# A nanobody against a Limnobacter DUF4936 protein, substitution by substitution

We begin with a nanobody that sits across a helix of its target, a DUF4936 family protein from Limnobacter, and reaches a neighbouring strand with CDR3. Every structure and binding effect you will meet here is computed, and none is measured. Residues are numbered sequentially along each chain, not by an antibody scheme.

Here is the target: MNVLYTYYRVPSVHDDWCEKAARLLLSQVLLAGAANTRLYRRIEPGKTYTTWMEMVELPAAADVDRWQQRLDQLASLCFASTAYFPQRIHEVFQACA

And here is the starting nanobody: QVQLQESGGGLVQAGGSLRLSCAASGTIFRIYASGWYRQAPGKERELVASILSGGITDYADSVKGRFTISRDNAKNTVYLQMNSLKPEDTAVYYCAVAVRFSPYSPALTRYWGQGTQVTVSS

In silico complex, binder last:
């Protein structure tokens, strides 16, 4: 089972809009077949930005590259209504059995 | 717990139309997305159409221009208008929702309806 993590930073003034956009993105991803999704932010006292992390558990036999492309396409749609579109960094992890 | 009730399926001749409905009930903080899937005998379940709470829609290529997904927020109901139906659209159609139970939960949960049969005769 592969898990896709996506990290990005936004100025903290945009947190409310970023969270809304990220949750809409993850909802579409969940309906598109992802097994599980979660949204996190890093605890970083004193920063003027927030680091966000999206967790997407991919379906069995998923093509990771196609899922990454789909995530970025959906992100461009879901974040289009915000004042900021962050650079997205992807990391892939495999569950240890 | 969330329950989904589908309705509107049945038998229709090729070229005909049906409208599916899916009403969501239960403990829900917010529905972020709703969608329709279908599964024909011997095939995998596939996403047919989806709609985000902000109104963005997406469709499978095989149904573009023929099917329309819509939502009534007051009734927590999602609809699938199916026009120009073909025998290859014959399947069990399932609705699904991506919901959040609490403003404190990091997760979304997907719920499935029980399915409604659509049969398109030639």
């Amino acid at each position: 089972m592969n898990v896709l993590y996506t990290y990005y930073r936004v100025p903290s003034v945009h947190d409310d809009w970023c969270e809304k956009a990220a949750r809409l993105l993850l909802s579409q991803v969940l309906l598109a077949g992802a097994a599980n999704t979660r949204l996190y932010r890093r605890i970083e006292p004193g920063k003027t930005y927030t680091t966000w992390m999206e967790m997407v558990e991919l379906p069995a036999a998923a093509d990771v590259d196609r899922w990454q492309q789909r995530l970025d396409q959906l992100a461009s749609l879901c974040f289009a209504s915000t004042a900021y579109f962050p650079q997205r960094i992807h990391e892939v992890f495999q569950a240890c059995a | 717990q969330v329950q989904l009730q589908e309705s509107g399926g049945g038998l229709v001749q090729a070229g005909g139309s049906l409208r599916l409905s899916c009403a969501a009930s239960g403990t829900i903080f917010r529905i972020y997305a709703s969608g329709w899937y279908r599964q024909a005998p011997g095939k995998e379940r596939e996403l047919v159409a989806s709609i985000l709470s902000g109104g963005i829609t997406d469709y499978a290529d095989s149904v573009k221009g023929r099917f329309t997904i819509s939502r009534d927020n007051a009734k927590n109901t999602v609809y699938l208008q199916m026009n120009s139906l073909k025998p290859e659209d014959t399947a069990v159609y399932y609705c699904a929702v991506a919901v959040r139970f609490s403003p404190y939960s990091p997760a979304l949960t997907r719920y499935w309806g029980q399915g409604t049969q659509v049969t398109v005769s030639s």

Let's walk along that helix. The binder's Y32 and R100 lie against target R23, and its L108 rests on target L26 and S27. Binder A33 and A98 cover target S27 and L31, while S50 and L52 of CDR2 meet target Q28. At the helix's end, the binder's Y37 and R110 hydrogen bond to the target backbone. On the flanks, binder P106 pairs backbone to backbone with target L39 in the strand, and binder I56 touches target L77 in another helix.

## Along the central helix

Our first mutant is R110F, in CDR3, and its predicted binding is weaker than the starting design's. The arginine lies against target L30 and L31 and hydrogen bonds to the backbone of L30 and A34. A helix end typically exposes carbonyl oxygens, to which a phenyl ring cannot donate. That is the likely cost, though the mutant has no reliable pose to inspect.

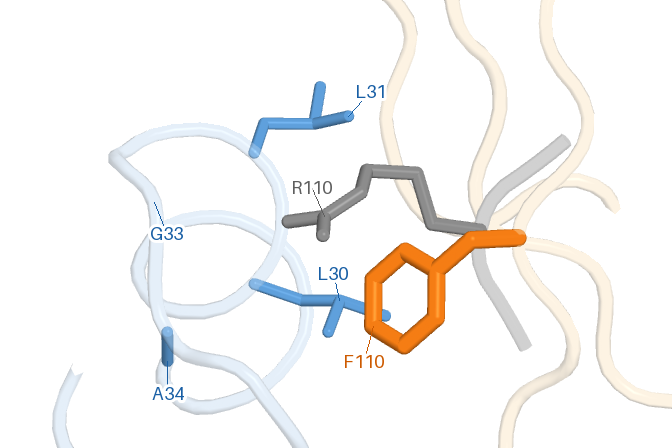
R110F overlaid on the earlier pose beside target L30, L31, G33 and A34, with the old side chain gray, the new one orange and the target blue. Each close-up shows one of several predicted models, with close polar atoms joined by dashes; the text goes by what most predictions agree on, which may be fewer bonds.

Next we pair A33R in CDR1 with A98S in CDR3, and predicted binding is weaker again. Both alanines fit against target S27 and L31, and once they are replaced the nanobody cannot be placed with confidence. Arginine may be too bulky, or serine too polar beside the leucine; we cannot separate the effects.

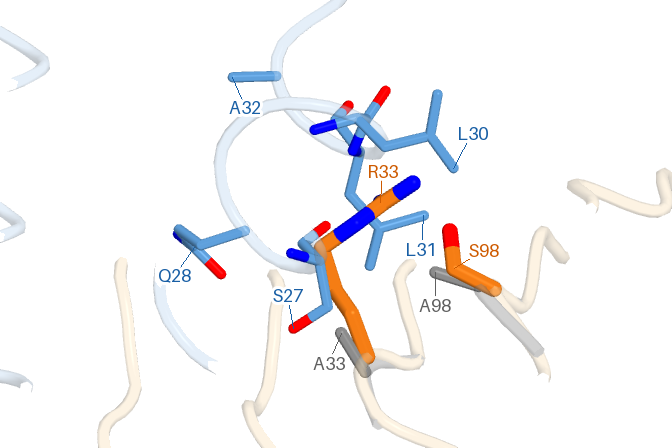
A33R and A98S overlaid on the earlier pose, with target S27, Q28, L30, L31 and A32.

Combining A33S in CDR1 with R100L in CDR3 gives stronger predicted binding. Serine keeps the alanine's contacts with target S27 and L31 and adds hydrogen bonds to S27 and Q28. Leucine still lies against target R23, but without the arginine's positive charge next to another positive charge. The backbone of binder S105 also gains a hydrogen bond to that target arginine. Either substitution could be responsible, and both go forward in what becomes the current lead.

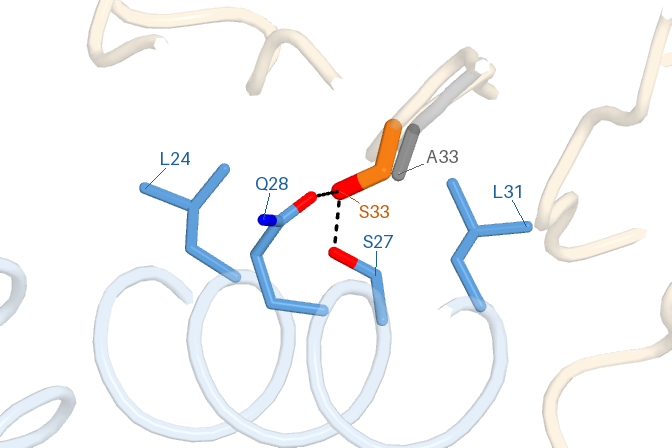
A33S with target L24, S27, Q28 and L31.

## Around the rim of the interface

Now take G54N, in CDR2: predicted binding is stronger. The glycine has no lasting contact with the target, whereas asparagine reaches target L24, and that added packing plausibly helps. Other contacts shift too. Binder S33 gains a hydrogen bond to the backbone of target S27 while giving up its bond to Q28 and its packing against L31, and the backbone of binder P106 now bonds to target R23. The current lead takes on N54.

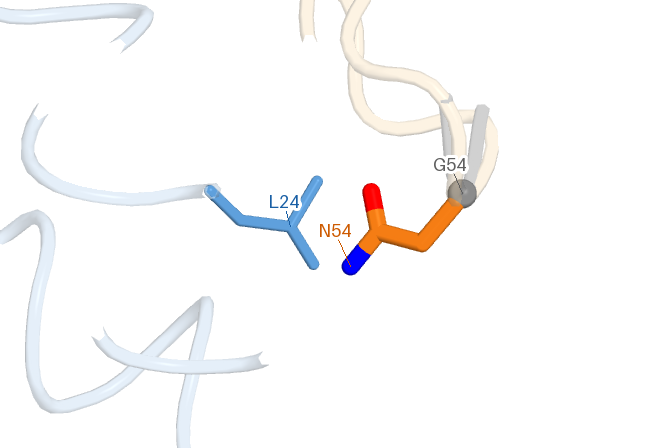
G54N beside target L24.

With V97F, in CDR3, predicted binding becomes much weaker. The valine only grazes target L31, and phenylalanine finds no steady partner, while binder R110 loses its hydrogen bond to the backbone of target A34. Perhaps the large ring disturbs the base of CDR3 and acts on the interface indirectly.

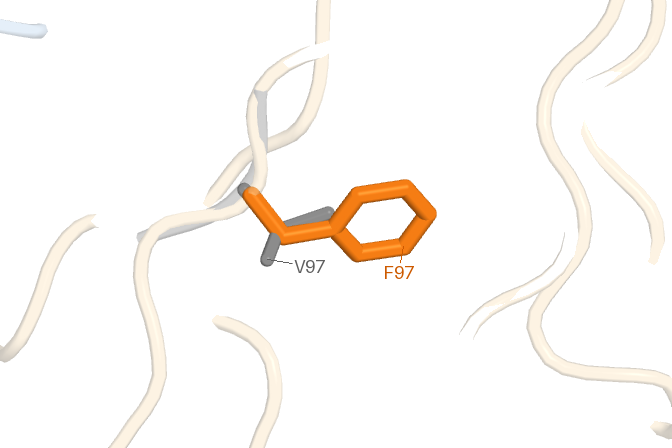
V97F, with the earlier binder overlaid on the new pose and no target residue near enough to draw.

Back in CDR2, N54R weakens predicted binding relative to the current lead. Arginine keeps the contact with target L24 and even hydrogen bonds to the backbone of target C78, but binder I56 comes away from target L77. The longer side chain may win its new bond at the expense of more useful packing, so asparagine stays.

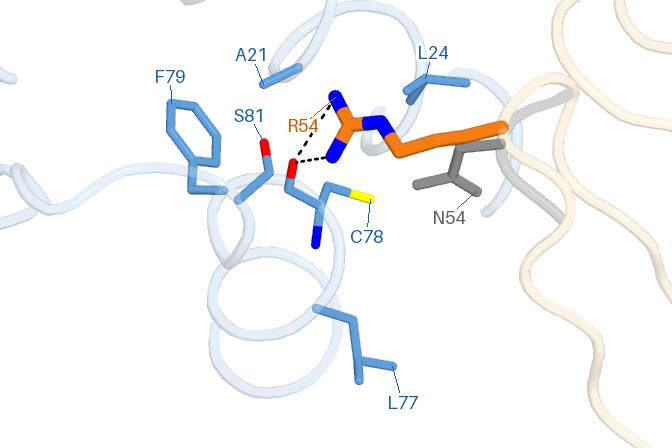
N54R among target A21, L24, L77, C78, F79 and S81.

## The sides of the helix and the adjoining strand

The CDR3 mutant L108Y is predicted to bind much more weakly. Leucine nestles against target L26 and S27, and with tyrosine no dependable pose emerges. A reasonable inference is that this spot suits a compact hydrocarbon better than a long, rigid ring with a polar tip.

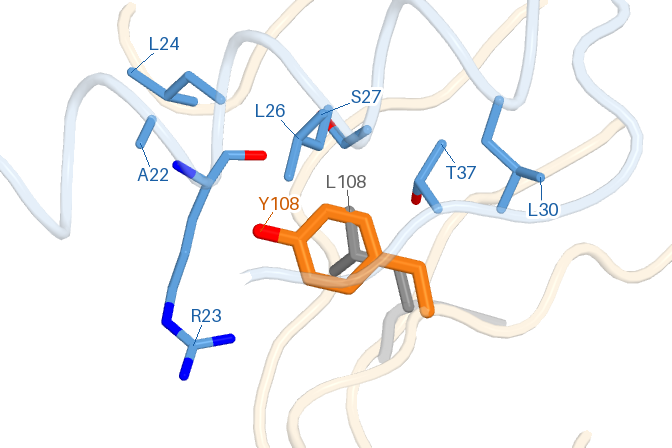
L108Y with nearby target residues, including R23, L26, S27, L30 and T37.

Across in CDR2, S50D also makes predicted binding much weaker. The serine hydrogen bonds to target Q28, whereas the aspartate mutant's placement is uncertain. Tucking a carboxylate close to target L31 probably strips it of water without enough compensation.

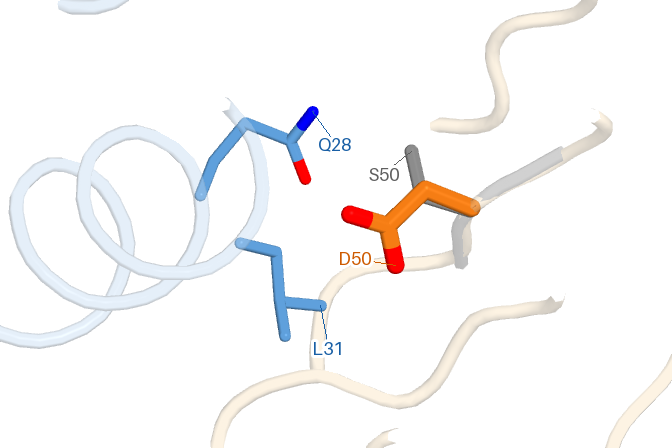
S50D overlaid on the earlier pose, with target Q28 and L31.

What about P106V, in CDR3? Predicted binding is far weaker. In the current lead, the proline rests on target R38 and Y40, and its backbone hydrogen bonds to target R23 and L39. Valine retains the contacts with R38 and L39 but loses those with Y40 and R23. Proline's ring restrains the backbone, and it may hold the loop where it can engage helix and strand together.

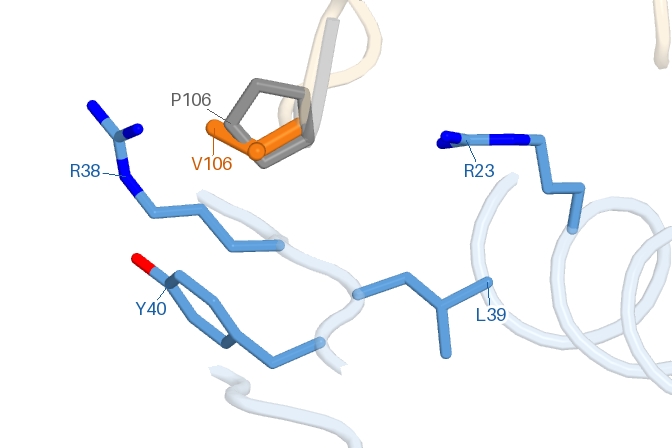
P106V with target R23, R38, L39 and Y40.

We return to CDR2 for S50K, which comes out much weaker in predicted binding. In place of the serine's bond to target Q28, we have no trustworthy pose. Since both charges fare badly here, the position seems to call for something small and neutral.

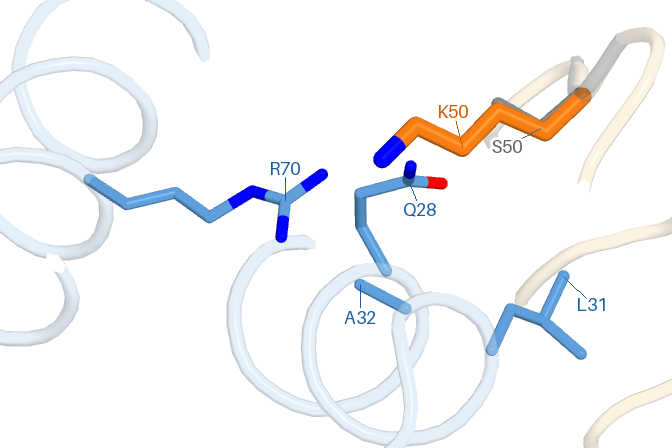
S50K overlaid on the earlier pose, with target Q28, L31, A32 and R70.

## The CDR3 footprint

Making A98T and R110K together leaves predicted binding weaker. Threonine keeps the alanine's contacts with target S27 and L31 and adds L30. Lysine preserves the arginine's packing and its bond to the backbone of target L30, but not the bond to A34, perhaps because an amine spans less than a guanidinium group. Farther off, binder P106 loses its bond to target R23 and its packing against R38. Neither substitution can take the blame alone.

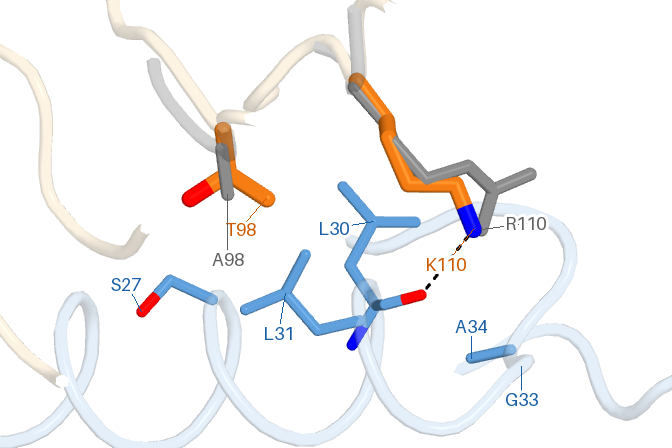
A98T and R110K with target S27, L30, L31, G33 and A34.

For P106T, predicted binding is weaker than the current lead's. Threonine maintains the backbone pairing with target L39 and hydrogen bonds to target R38, but the proline's packing on R38 and Y40 and its bond to R23 are gone. The new polar contact may explain why threonine costs less than the similarly shaped valine.

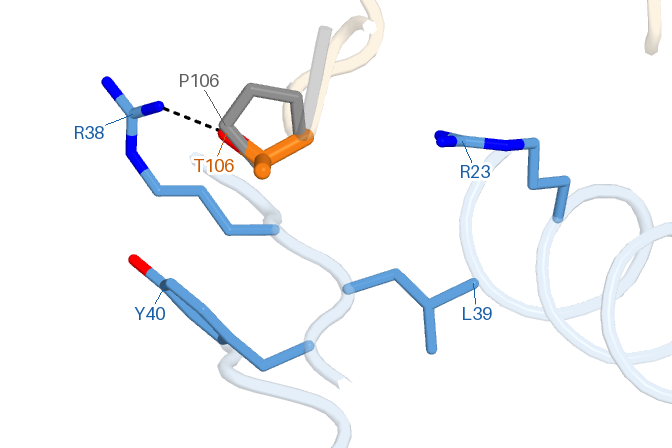
P106T with target R23, R38, L39 and Y40.

L100F brings a large drop in predicted binding. The leucine lies against target R23, and the phenylalanine mutant cannot be positioned reliably. Aromatic rings often stack well on arginine, but that takes room and the proper angle, which this loop may not offer.

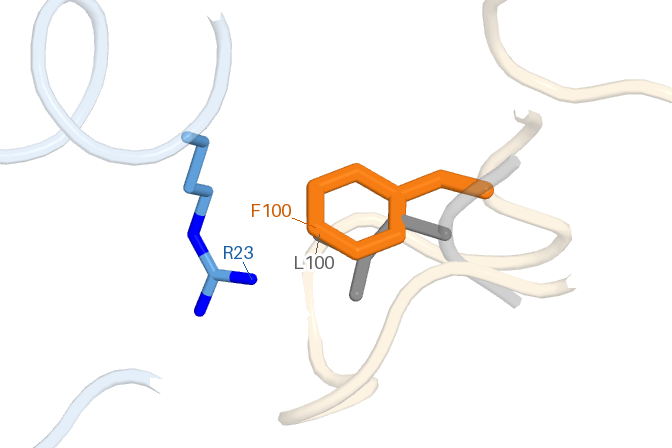
L100F beside target R23.

Then comes P106I, with much weaker predicted binding. Where proline links target R23 with R38, L39 and Y40, isoleucine yields no convincing arrangement. Valine, threonine and isoleucine all branch next to the backbone and all fall short, suggesting that proline's shape matters more than hydrophobicity alone.

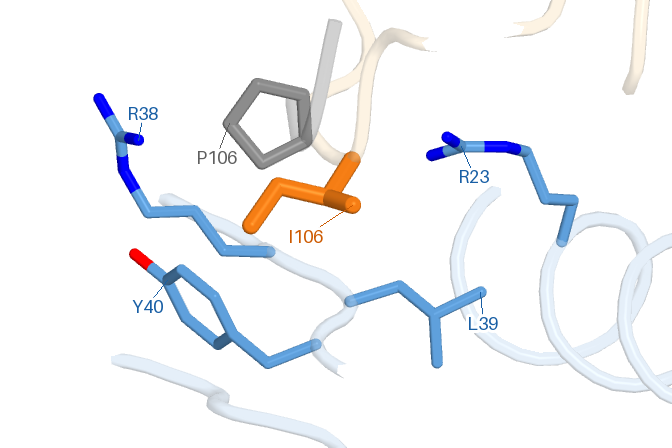
P106I overlaid on the earlier pose, with target R23, R38, L39 and Y40.

Farther along the loop, T109V sharply weakens predicted binding. The threonine merely brushes target L30, yet exchanging its hydroxyl for a methyl group leaves the pose unresolved. The contacts do not explain this result.

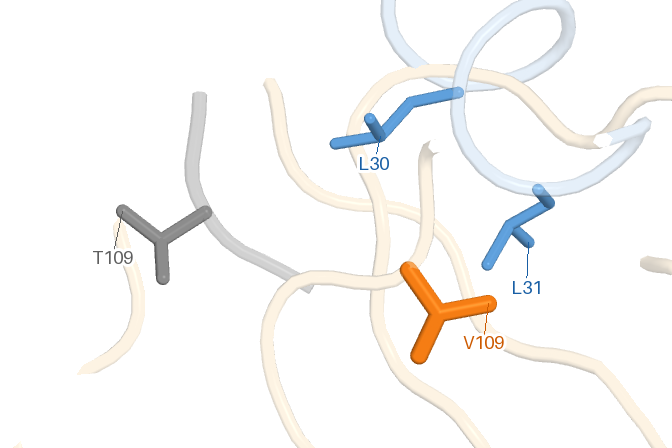
T109V overlaid on the earlier pose, with target L30 and L31.

## The loops facing target R23 to Q28

With S53G, in CDR2, predicted binding is essentially unchanged. Serine and glycine each only skim target L24, so the side chain appears to contribute little. The current lead keeps its serine.

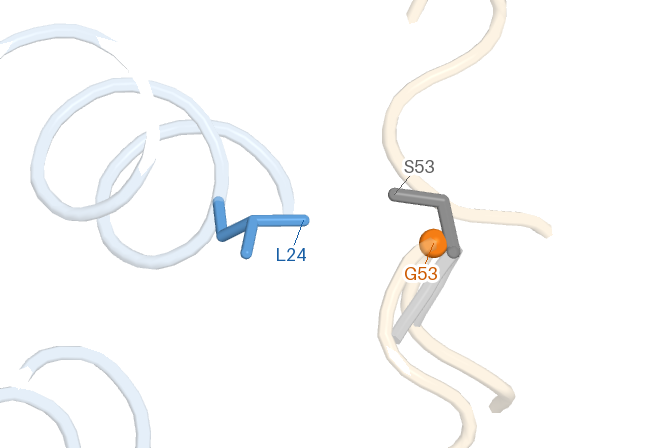
S53G beside target L24.

In CDR1, S33D produces far weaker predicted binding. The serine sits against target S27 and hydrogen bonds to both its side chain and its backbone; aspartate gives no pose we can rely on. A carboxylate cannot donate hydrogen bonds as a hydroxyl does. Along with the earlier mutant carrying arginine here, this suggests a close fit that favors small, uncharged residues.

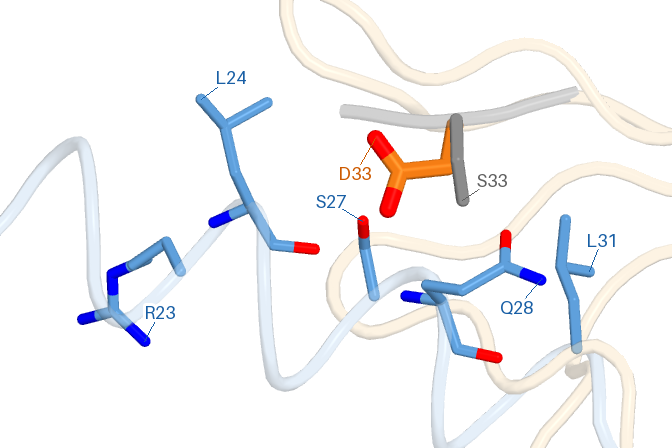
S33D overlaid on the earlier pose, with target R23, L24, S27, Q28 and L31.

Predicted binding is weaker for S105H, in CDR3. The serine's backbone hydrogen bonds to target R23, while histidine holds no steady target contact. Presumably the larger residue shifts the loop, which is how a side chain can matter even where the backbone makes the contact.

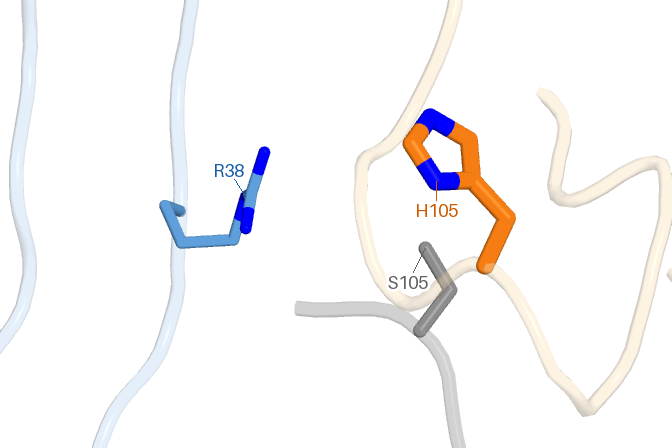
S105H beside target R38.

Turning to L52N, in CDR2, we find stronger predicted binding. Leucine simply leans on target Q28, whereas asparagine keeps that contact, hydrogen bonds to the glutamine and also touches target L24. Around it, binder L47 and S50 gain packing against target L31, and binder N54 gains a hydrogen bond to target K20. An amide is a natural partner for another amide, and it may let CDR2 settle more snugly. This substitution joins the current lead.

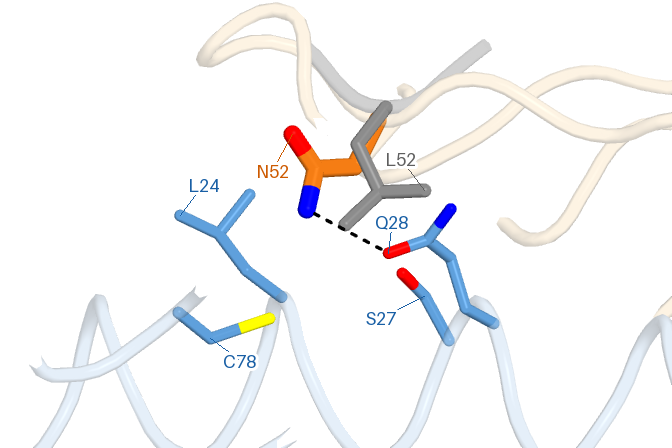
L52N with target L24, S27, Q28 and C78.

## The interface as a whole

The best design overall carries A33S, L52N, G54N and R100L. Its predicted binding is much stronger than the starting design's, although confidence in the modelled interface is only moderate.

Here is its sequence: QVQLQESGGGLVQAGGSLRLSCAASGTIFRIYSSGWYRQAPGKERELVASINSNGITDYADSVKGRFTISRDNAKNTVYLQMNSLKPEDTAVYYCAVAVLFSPYSPALTRYWGQGTQVTVSS

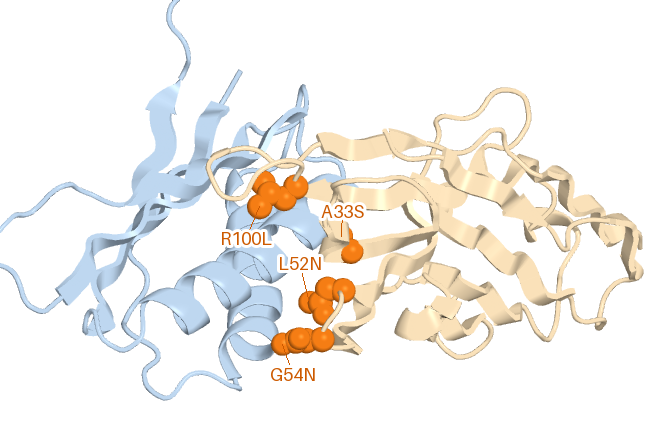
The whole final complex, with the target pale blue, the binder pale orange and the side chains that differ from the start as orange spheres.

So what does this target want from a binder? Over target S27 and Q28, the predictions favor compact, neutral hydrogen bonding residues: serine at binder positions 33 and 50, and asparagine at 52. They also prefer asparagine to glycine or arginine at binder position 54, where it reaches target K20 and L24. Beside target R23 they favor leucine at 100, remembering that its gain is only seen together with S33.

Around these, the favored design covers target L31 with binder Y37, L47 and A98, sets L108 against target L26, and uses R110 to bond to the backbone at the helix's end. Binder P106 ties the helix to the strand, and binder D58 forms a salt bridge with target R70, though no mutant tests that bridge.

The predictions argue against charge at binder positions 33 and 50, aromatic rings at 97, 100, 105, 108 and 110, and beta-branched replacements for P106. They also counsel care with binder V97 and T109, which hardly meet the target yet prove sensitive. What they favor is a close, neutral, polar fit on the middle of the helix, with the shape of CDR3 preserved.